# Fitting a nanobody to a PepSY domain

An arginine offers a binder both a positive charge and a long side chain to pack against. Our site, on a PepSY domain-containing protein from Alicyclobacillus, mixes several arginines with nonpolar patches, so the problem is where to place charge and where to place hydrophobic surface. Nothing here has been made or assayed: all structures and outcomes are computed.

Target sequence: MNSSVQVSREALRAAFLASREAYTKKLQKYAKCSPSEAKKVIESAHPNMKIDNLELRNIRTNLVYMATAENDDNRFLVVIDAGNAKVLLDRPLPTHHERVFAGG

Starting nanobody: QVQLQESGGGLVQAGGSLRLSCAVSGIDVSDADVYWYRQAPGKQRELVAIIPDFGGTLYADSAKGRFTISRDNTKNTVYLQMDNLKPEDTAVYYCNAYLYFLHYWGQGTQVTVSS

Here is the predicted structure of the unmutated complex.
Amino acid sequence: MNSSVQVSREALRAAFLASREAYTKKLQKYAKCSPSEAKKVIESAHPNMKIDNLELRNIRTNLVYMATAENDDNRFLVVIDAGNAKVLLDRPLPTHHERVFAGG
Amino acid sequence: QVQLQESGGGLVQAGGSLRLSCAVSGIDVSDADVYWYRQAPGKQRELVAIIPDFGGTLYADSAKGRFTISRDNTKNTVYLQMDNLKPEDTAVYYCNAYLYFLHYWGQGTQVTVSS
């Protein structure tokens, strides 16, 4: 089979995304809180911020939602327990401004 | 703080084997998606293999059947076993761990395959 580097790169990426999607679909049935509920909790903790990158993950056998909440000045990692919707972790991440200066 | 340290590179004859290691500190490697990339001089960095946090393994076409990615959680280390090496496998190999929306990179290890 003749393949180009571009085709190979796209195929591996696609296979990974498909595998993650299938795995996330399996995890979703164990979450007692919906993605919408998790988003509301994050919005309450960080009003007037854009919620991005909401992901359901199994970390250290804890089923969690993780997301970023951000505005022009601040960016936060927020981790929500998928069983009870409690905030497990809420800490700053580098912003695009801070990434430029901290990029060493 | 998270650190990744690659090792195991070197000079090897075509047809030979090498095992690369990526020792991780500061996070549990089982929580992260871990990638091996390589970059040959004058070429773009390419993704070679993935071991996701949820398990399984995925390979670029150029690596399938010759390379094996694996993880040892007790040593917090990811490996890339490379068999039947070819001169076109010559590159600097990098491991990368993704956790909590951050990518952590190692310094790279040189692999040189002579004919």

Numbering runs sequentially along each chain, without an antibody scheme. Substitutions always belong to the binder, and each variant is compared with the parent sequence, the best design up to that point.

## 1. D31I

With D31I in CDR1, the modelled interface improves. Asp31 forms a salt bridge with target Arg60 and packs against target Ile59, while isoleucine gives up the charge pair and packs against both. In this pose, nonpolar contact seems to repay the loss. Ile31 enters the parent sequence.

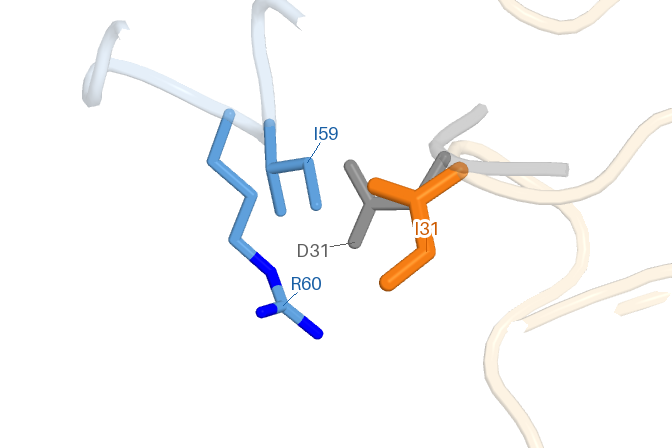
D31I beside target Ile59 and Arg60, with the old side chain gray, the new one orange and target residues blue. Here and below, any dashes link polar atoms that lie close in one sampled model; some don't hold up in repeat predictions, and the text doesn't count them.

## 2. G26A, S30D, F54Y

This variant comes out far behind in the prediction. In CDR1, position 26 stays off the target, while Asp30 gains a salt bridge to target Arg60. In CDR2, Tyr54 adds hydrogen bonds to target Ser19 and the Arg20 backbone. These apparent gains leave the decline unexplained, and the parent stays.

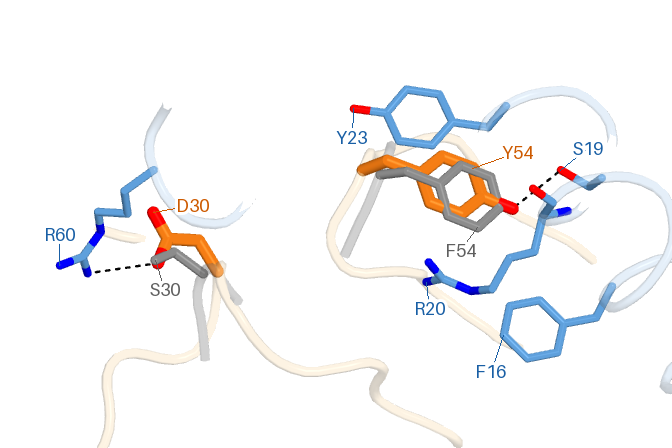
F54Y and S30D with target Ser19, Arg20, Tyr23 and Arg60.

## 3. G26A, P52M, D53Y

Together these substitutions are predicted to be very harmful. Ala26 again makes no lasting contact. In CDR2, Met52 reaches target Ser19 as well as Phe16, while binder Phe54 loses Ser19. Tyr53 trades salt bridges with target Arg20 and Arg57 for packing against Tyr23, Arg57 and Asn58. Removing proline may loosen the loop, but no substitution is isolated.

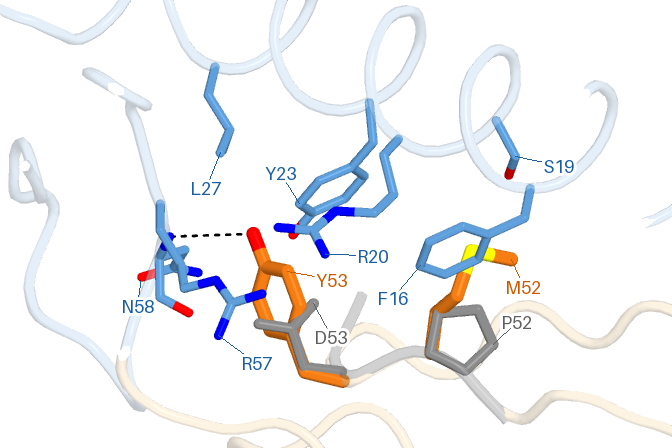
D53Y and P52M with target Phe16, Ser19, Arg20, Tyr23, Arg57 and Asn58.

## 4. Y100K, F101T, H103I

The modelled interface deteriorates sharply, and no reliable pose emerges. In the parent's CDR3, Tyr100 and Phe101 cover target Met66 and Leu77, whereas His103 only grazes the target. Lysine and threonine are plausibly poor replacements for rings on this nonpolar patch.

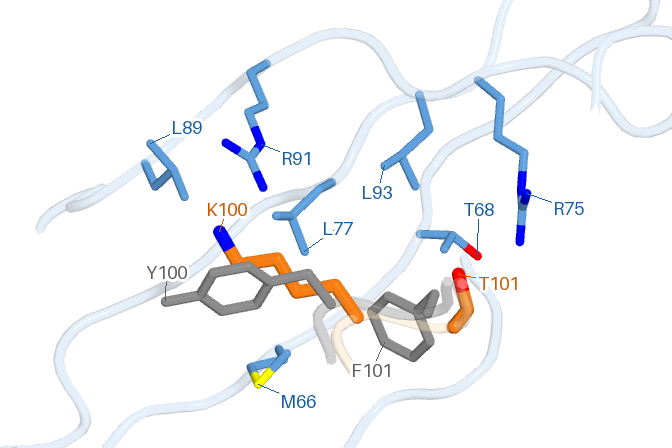
F101T and Y100K, overlaid on the parent's pose, near target Met66, Thr68 and Leu77.

## 5. F54T, Y59F

This pair falls far behind in the prediction, with the binder's placement uncertain. The parent's Phe54 lies against target Ser19, Arg20 and Tyr23, while its Tyr59 just brushes target Leu12. Losing the ring at 54 is the likelier cause, since threonine covers much less surface.

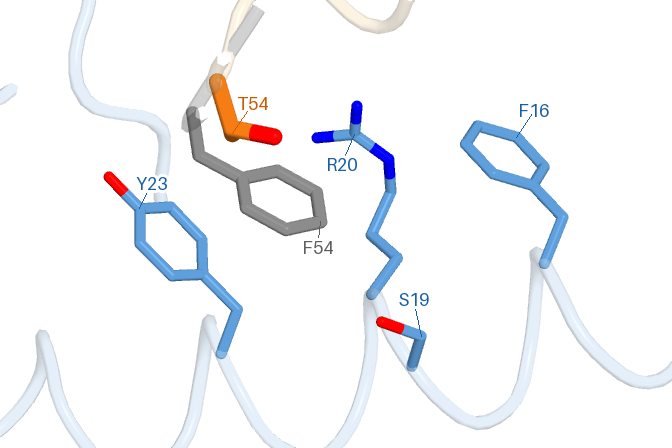
F54T with target Phe16, Ser19, Arg20 and Tyr23.

## 6. G26A, D53Y, F54Y

The combination comes out ahead in the prediction. Tyr53 replaces the salt bridges to target Arg20 and Arg57 with packing against both and against Tyr23. Tyr54 keeps phenylalanine's packing and adds hydrogen bonds to target Ser19 and the Arg20 backbone. Ala26 remains out of contact.

Aromatic rings can lie along arginine side chains, which may explain the gain. Yet each substitution also appears in variant 2 or 3, so context matters. All three are carried forward.

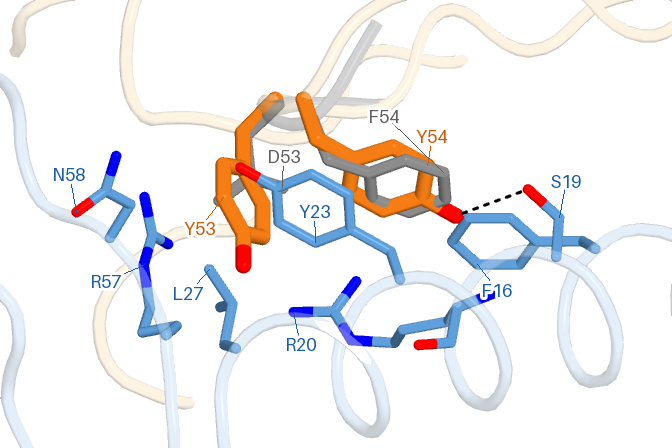
F54Y and D53Y with target Ser19, Arg20, Tyr23 and Arg57.

## 7. P52L, Y54I, L58K

These CDR2 substitutions are predicted to be strongly harmful and yield no dependable pose. The parent's Pro52 and Leu58 both touch target Phe16, and its Tyr54 supplies a ring and hydrogen bonds. Lost aromatic surface, altered loop shape or a charge beside Phe16 could each contribute.

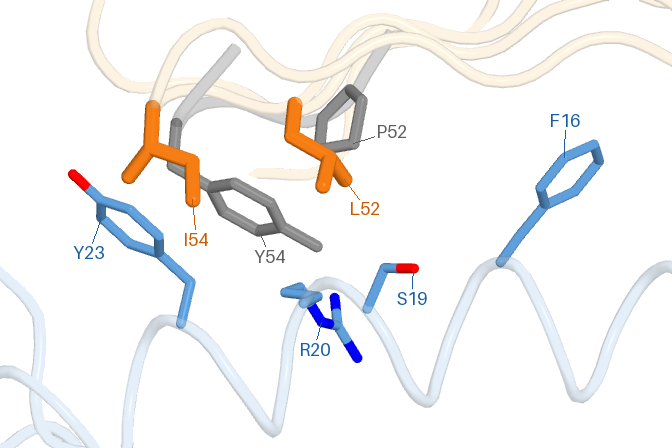
Y54I and P52L with target Phe16, Ser19, Arg20 and Tyr23.

## 8. L99D, Y100L

Here the modelled interface deteriorates greatly, leaving the pose unresolved. In the parent, Leu99 hardly reaches target Arg57, but Tyr100 packs against target Ile59, Met66 and Leu77. Leucine may cover that patch too poorly, and a charge at 99 may unsettle CDR3.

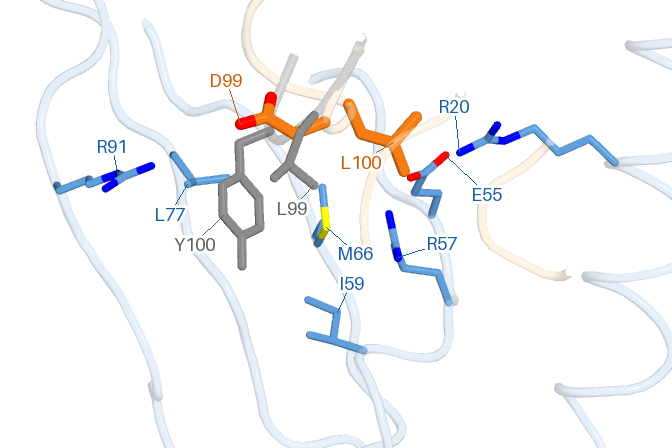
Y100L and L99D, overlaid on the parent's pose, near target Arg57, Ile59, Met66 and Leu77.

## 9. D28S, Y53I, F101T

The prediction puts this variant far behind and cannot place it convincingly. It removes Asp28's salt bridge to target Arg60, Tyr53's ring against target Arg20, Tyr23 and Arg57, and Phe101's ring on the target's strands. With every CDR altered, the blame cannot be divided.

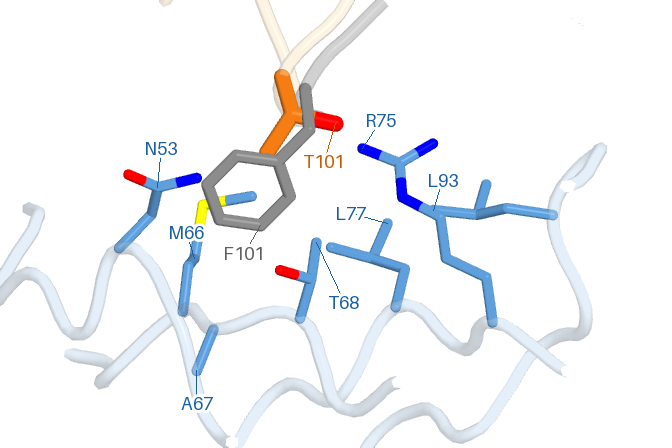
F101T with target Asn53, Met66, Thr68, Leu77 and Leu93.

## 10. D33H, L58V, Y59V

A large deterioration of the modelled interface follows. His33 packs against target Phe16 but lacks aspartate's salt bridge to Arg20. Val58 touches target Leu12 and Ala15, losing Phe16, and position 59 remains peripheral. Binder Ile31, Tyr35 and Ile50 also lose packing, suggesting a generally looser fit.

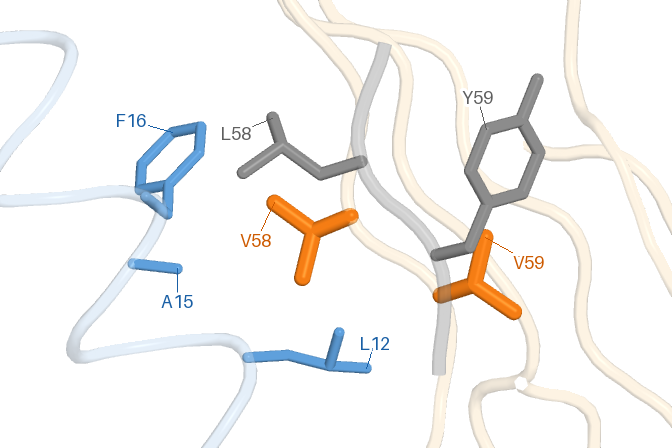
L58V and Y59V with target Leu12, Ala15 and Phe16.

## 11. Y53V, L58A, Y100L

This set is predicted to be very harmful, and no credible pose is found. Each substitution shrinks a side chain that packs on the target: Tyr53 near Arg20, Leu58 on Ala15 and Phe16, and Tyr100 on Met66 and Leu77. Hydrophobicity without enough size appears insufficient.

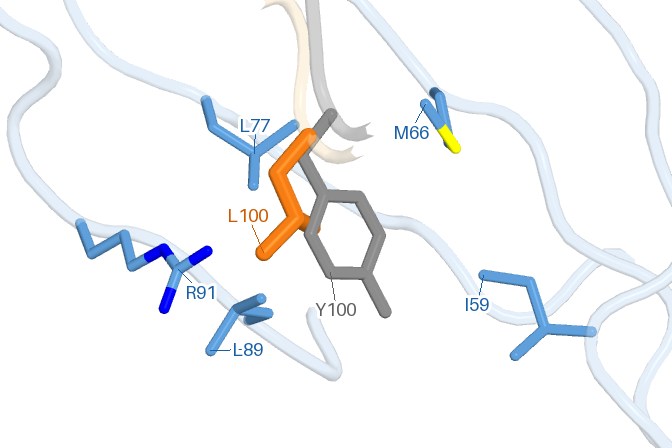
Y100L, overlaid on the parent's pose, near target Ile59, Met66 and Leu77.

## 12. I31V, I50V, F101V

These valines leave the variant far behind in the prediction. Val31 loses packing against target Ile59 and Arg60, and Val50 loses target Leu12. Val101 retains target Thr68 and Leu77 but not Asn53, Met66, Ala67 or Leu93. The shorter side chains probably leave gaps.

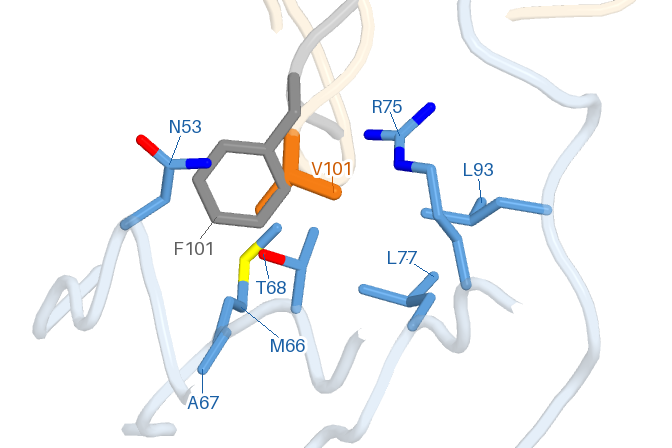
F101V with target Asn53, Met66, Ala67, Thr68, Leu77 and Leu93.

## 13. I31D, Y53Q, F101S

The modelled interface deteriorates severely. Asp31 regains its salt bridge to target Arg60, and Gln53 exchanges tyrosine's packing for a hydrogen bond to the target's Asn58 backbone. Ser101 merely skims the patch that phenylalanine covers. The new polar contacts apparently cannot replace both rings.

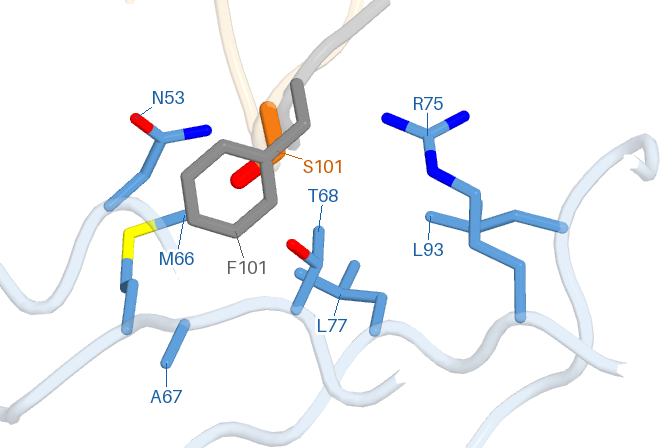
F101S with target Met66, Thr68, Arg75 and Leu77.

## 14. Y100F, F101L, L102R

Changing CDR3 this way is predicted to be highly harmful, with no trustworthy pose. Position 100 loses its hydroxyl and 101 its ring. Arginine replaces Leu102, which packs against target Leu93 and Pro94, and a charge probably suits that nonpolar spot poorly.

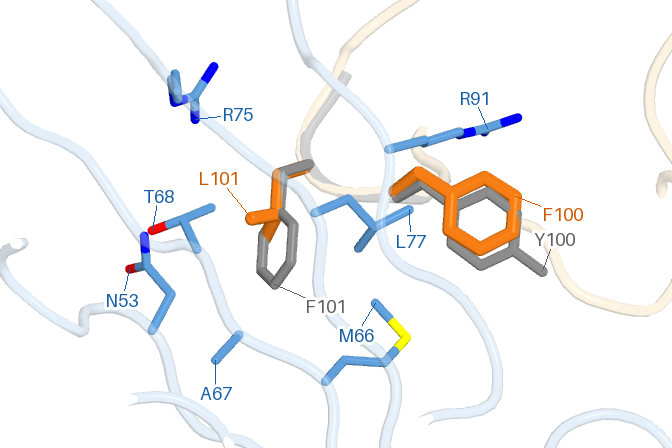
F101L and Y100F, overlaid on the parent's pose, near target Met66, Thr68 and Leu77.

## 15. S30D, I31D

With this pair, the modelled interface improves, and the pose shifts. Ser30 has no lasting contact, but Asp30 forms salt bridges with target Arg9 and Arg13. Asp31 also pairs with Arg9, while keeping isoleucine's contact with target Ile59 and its backbone hydrogen bond to Arg57. Binder Ala26 gains a backbone hydrogen bond to target Arg60, whereas Asp33 loses its salt bridge to target Arg20.

Each aspartate appears separately in a variant that falls behind (2 and 13), facing Arg60. Together they seem to support a pose that engages different arginines. Both join the parent sequence.

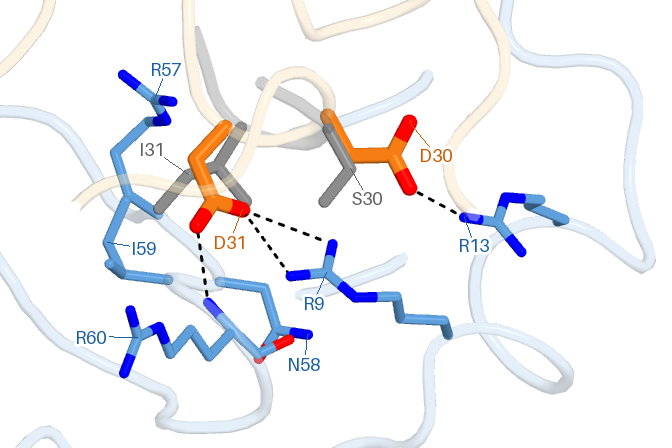
I31D and S30D, with the old binder overlaid on the new pose, near target Arg9, Arg13, Arg57, Ile59 and Arg60.

## 16. Y53M

This single substitution is predicted to be very harmful, and the pose becomes uncertain. The parent's Tyr53 hydrogen-bonds to target Arg20 and packs against Tyr23 and Arg57. Flexible methionine has neither ring nor hydroxyl, so this pose probably depends on one or both.

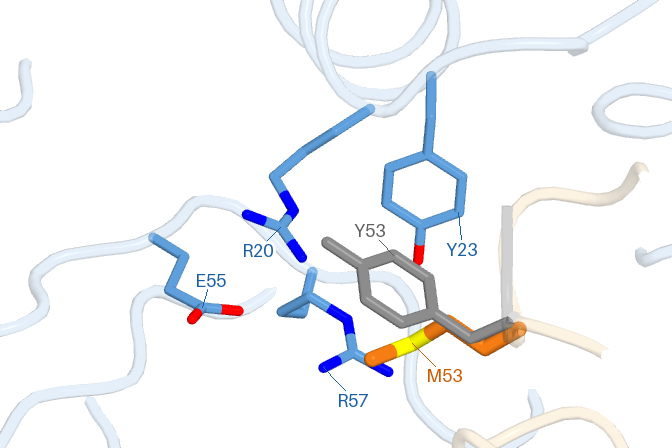
Y53M, overlaid on the parent's pose, near target Arg20, Tyr23, Glu55 and Arg57.

## 17. D30F, D31W, F101Y

This variant comes out far behind in the prediction and lacks a convincing pose. Bulky rings replace the aspartates paired with target Arg9 and Arg13, and a hydroxyl is added to Phe101 on its largely nonpolar patch. The lost charges are a plausible cause, though the hydroxyl may contribute.

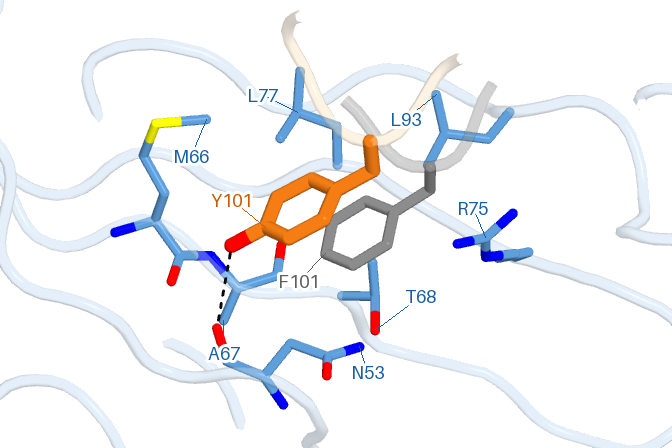
F101Y with target Asn53, Met66, Thr68, Leu77 and Leu93.

## What the predictions favor

Variant 15 is the best design, far ahead of the start in the prediction and with a confidently modelled interface. It carries G26A, S30D, D53Y and F54Y, with position 31 back to aspartate.

Final sequence: QVQLQESGGGLVQAGGSLRLSCAVSAIDVDDADVYWYRQAPGKQRELVAIIPYYGGTLYADSAKGRFTISRDNTKNTVYLQMDNLKPEDTAVYYCNAYLYFLHYWGQGTQVTVSS

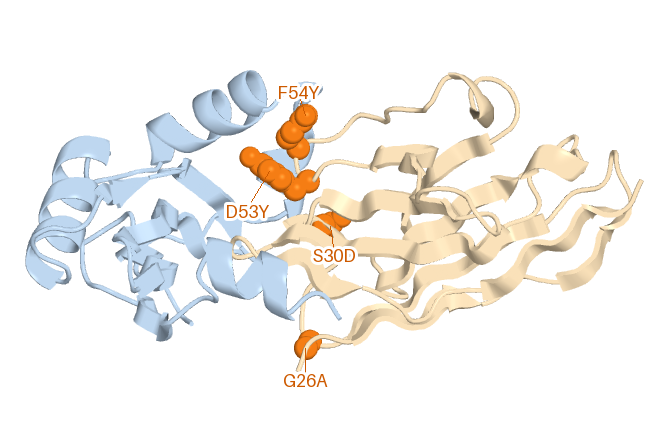
The final complex, with the target pale blue, the binder pale orange and side chains that differ from the start as orange spheres.

In CDR1, the predictions favor aspartates at 28, 30 and 31, which together engage target Arg9, Arg13 and Arg60. This preference depends on the pose, since isoleucine is favored at 31 before the shift.

In CDR2, they favor tyrosines at 53 and 54, against target Ser19, Arg20, Tyr23 and Arg57. Position 53 has the most direct support, from a single substitution.

In CDR3, they favor keeping Tyr100 and Phe101 over target Met66 and Leu77, and Leu102 against target Leu93 and Pro94, although these positions are only ever changed alongside others.

The predictions argue against replacing these rings with small, aliphatic or charged side chains, against putting positive charge on the nonpolar patches, and against assuming that an extra salt bridge is a gain in itself.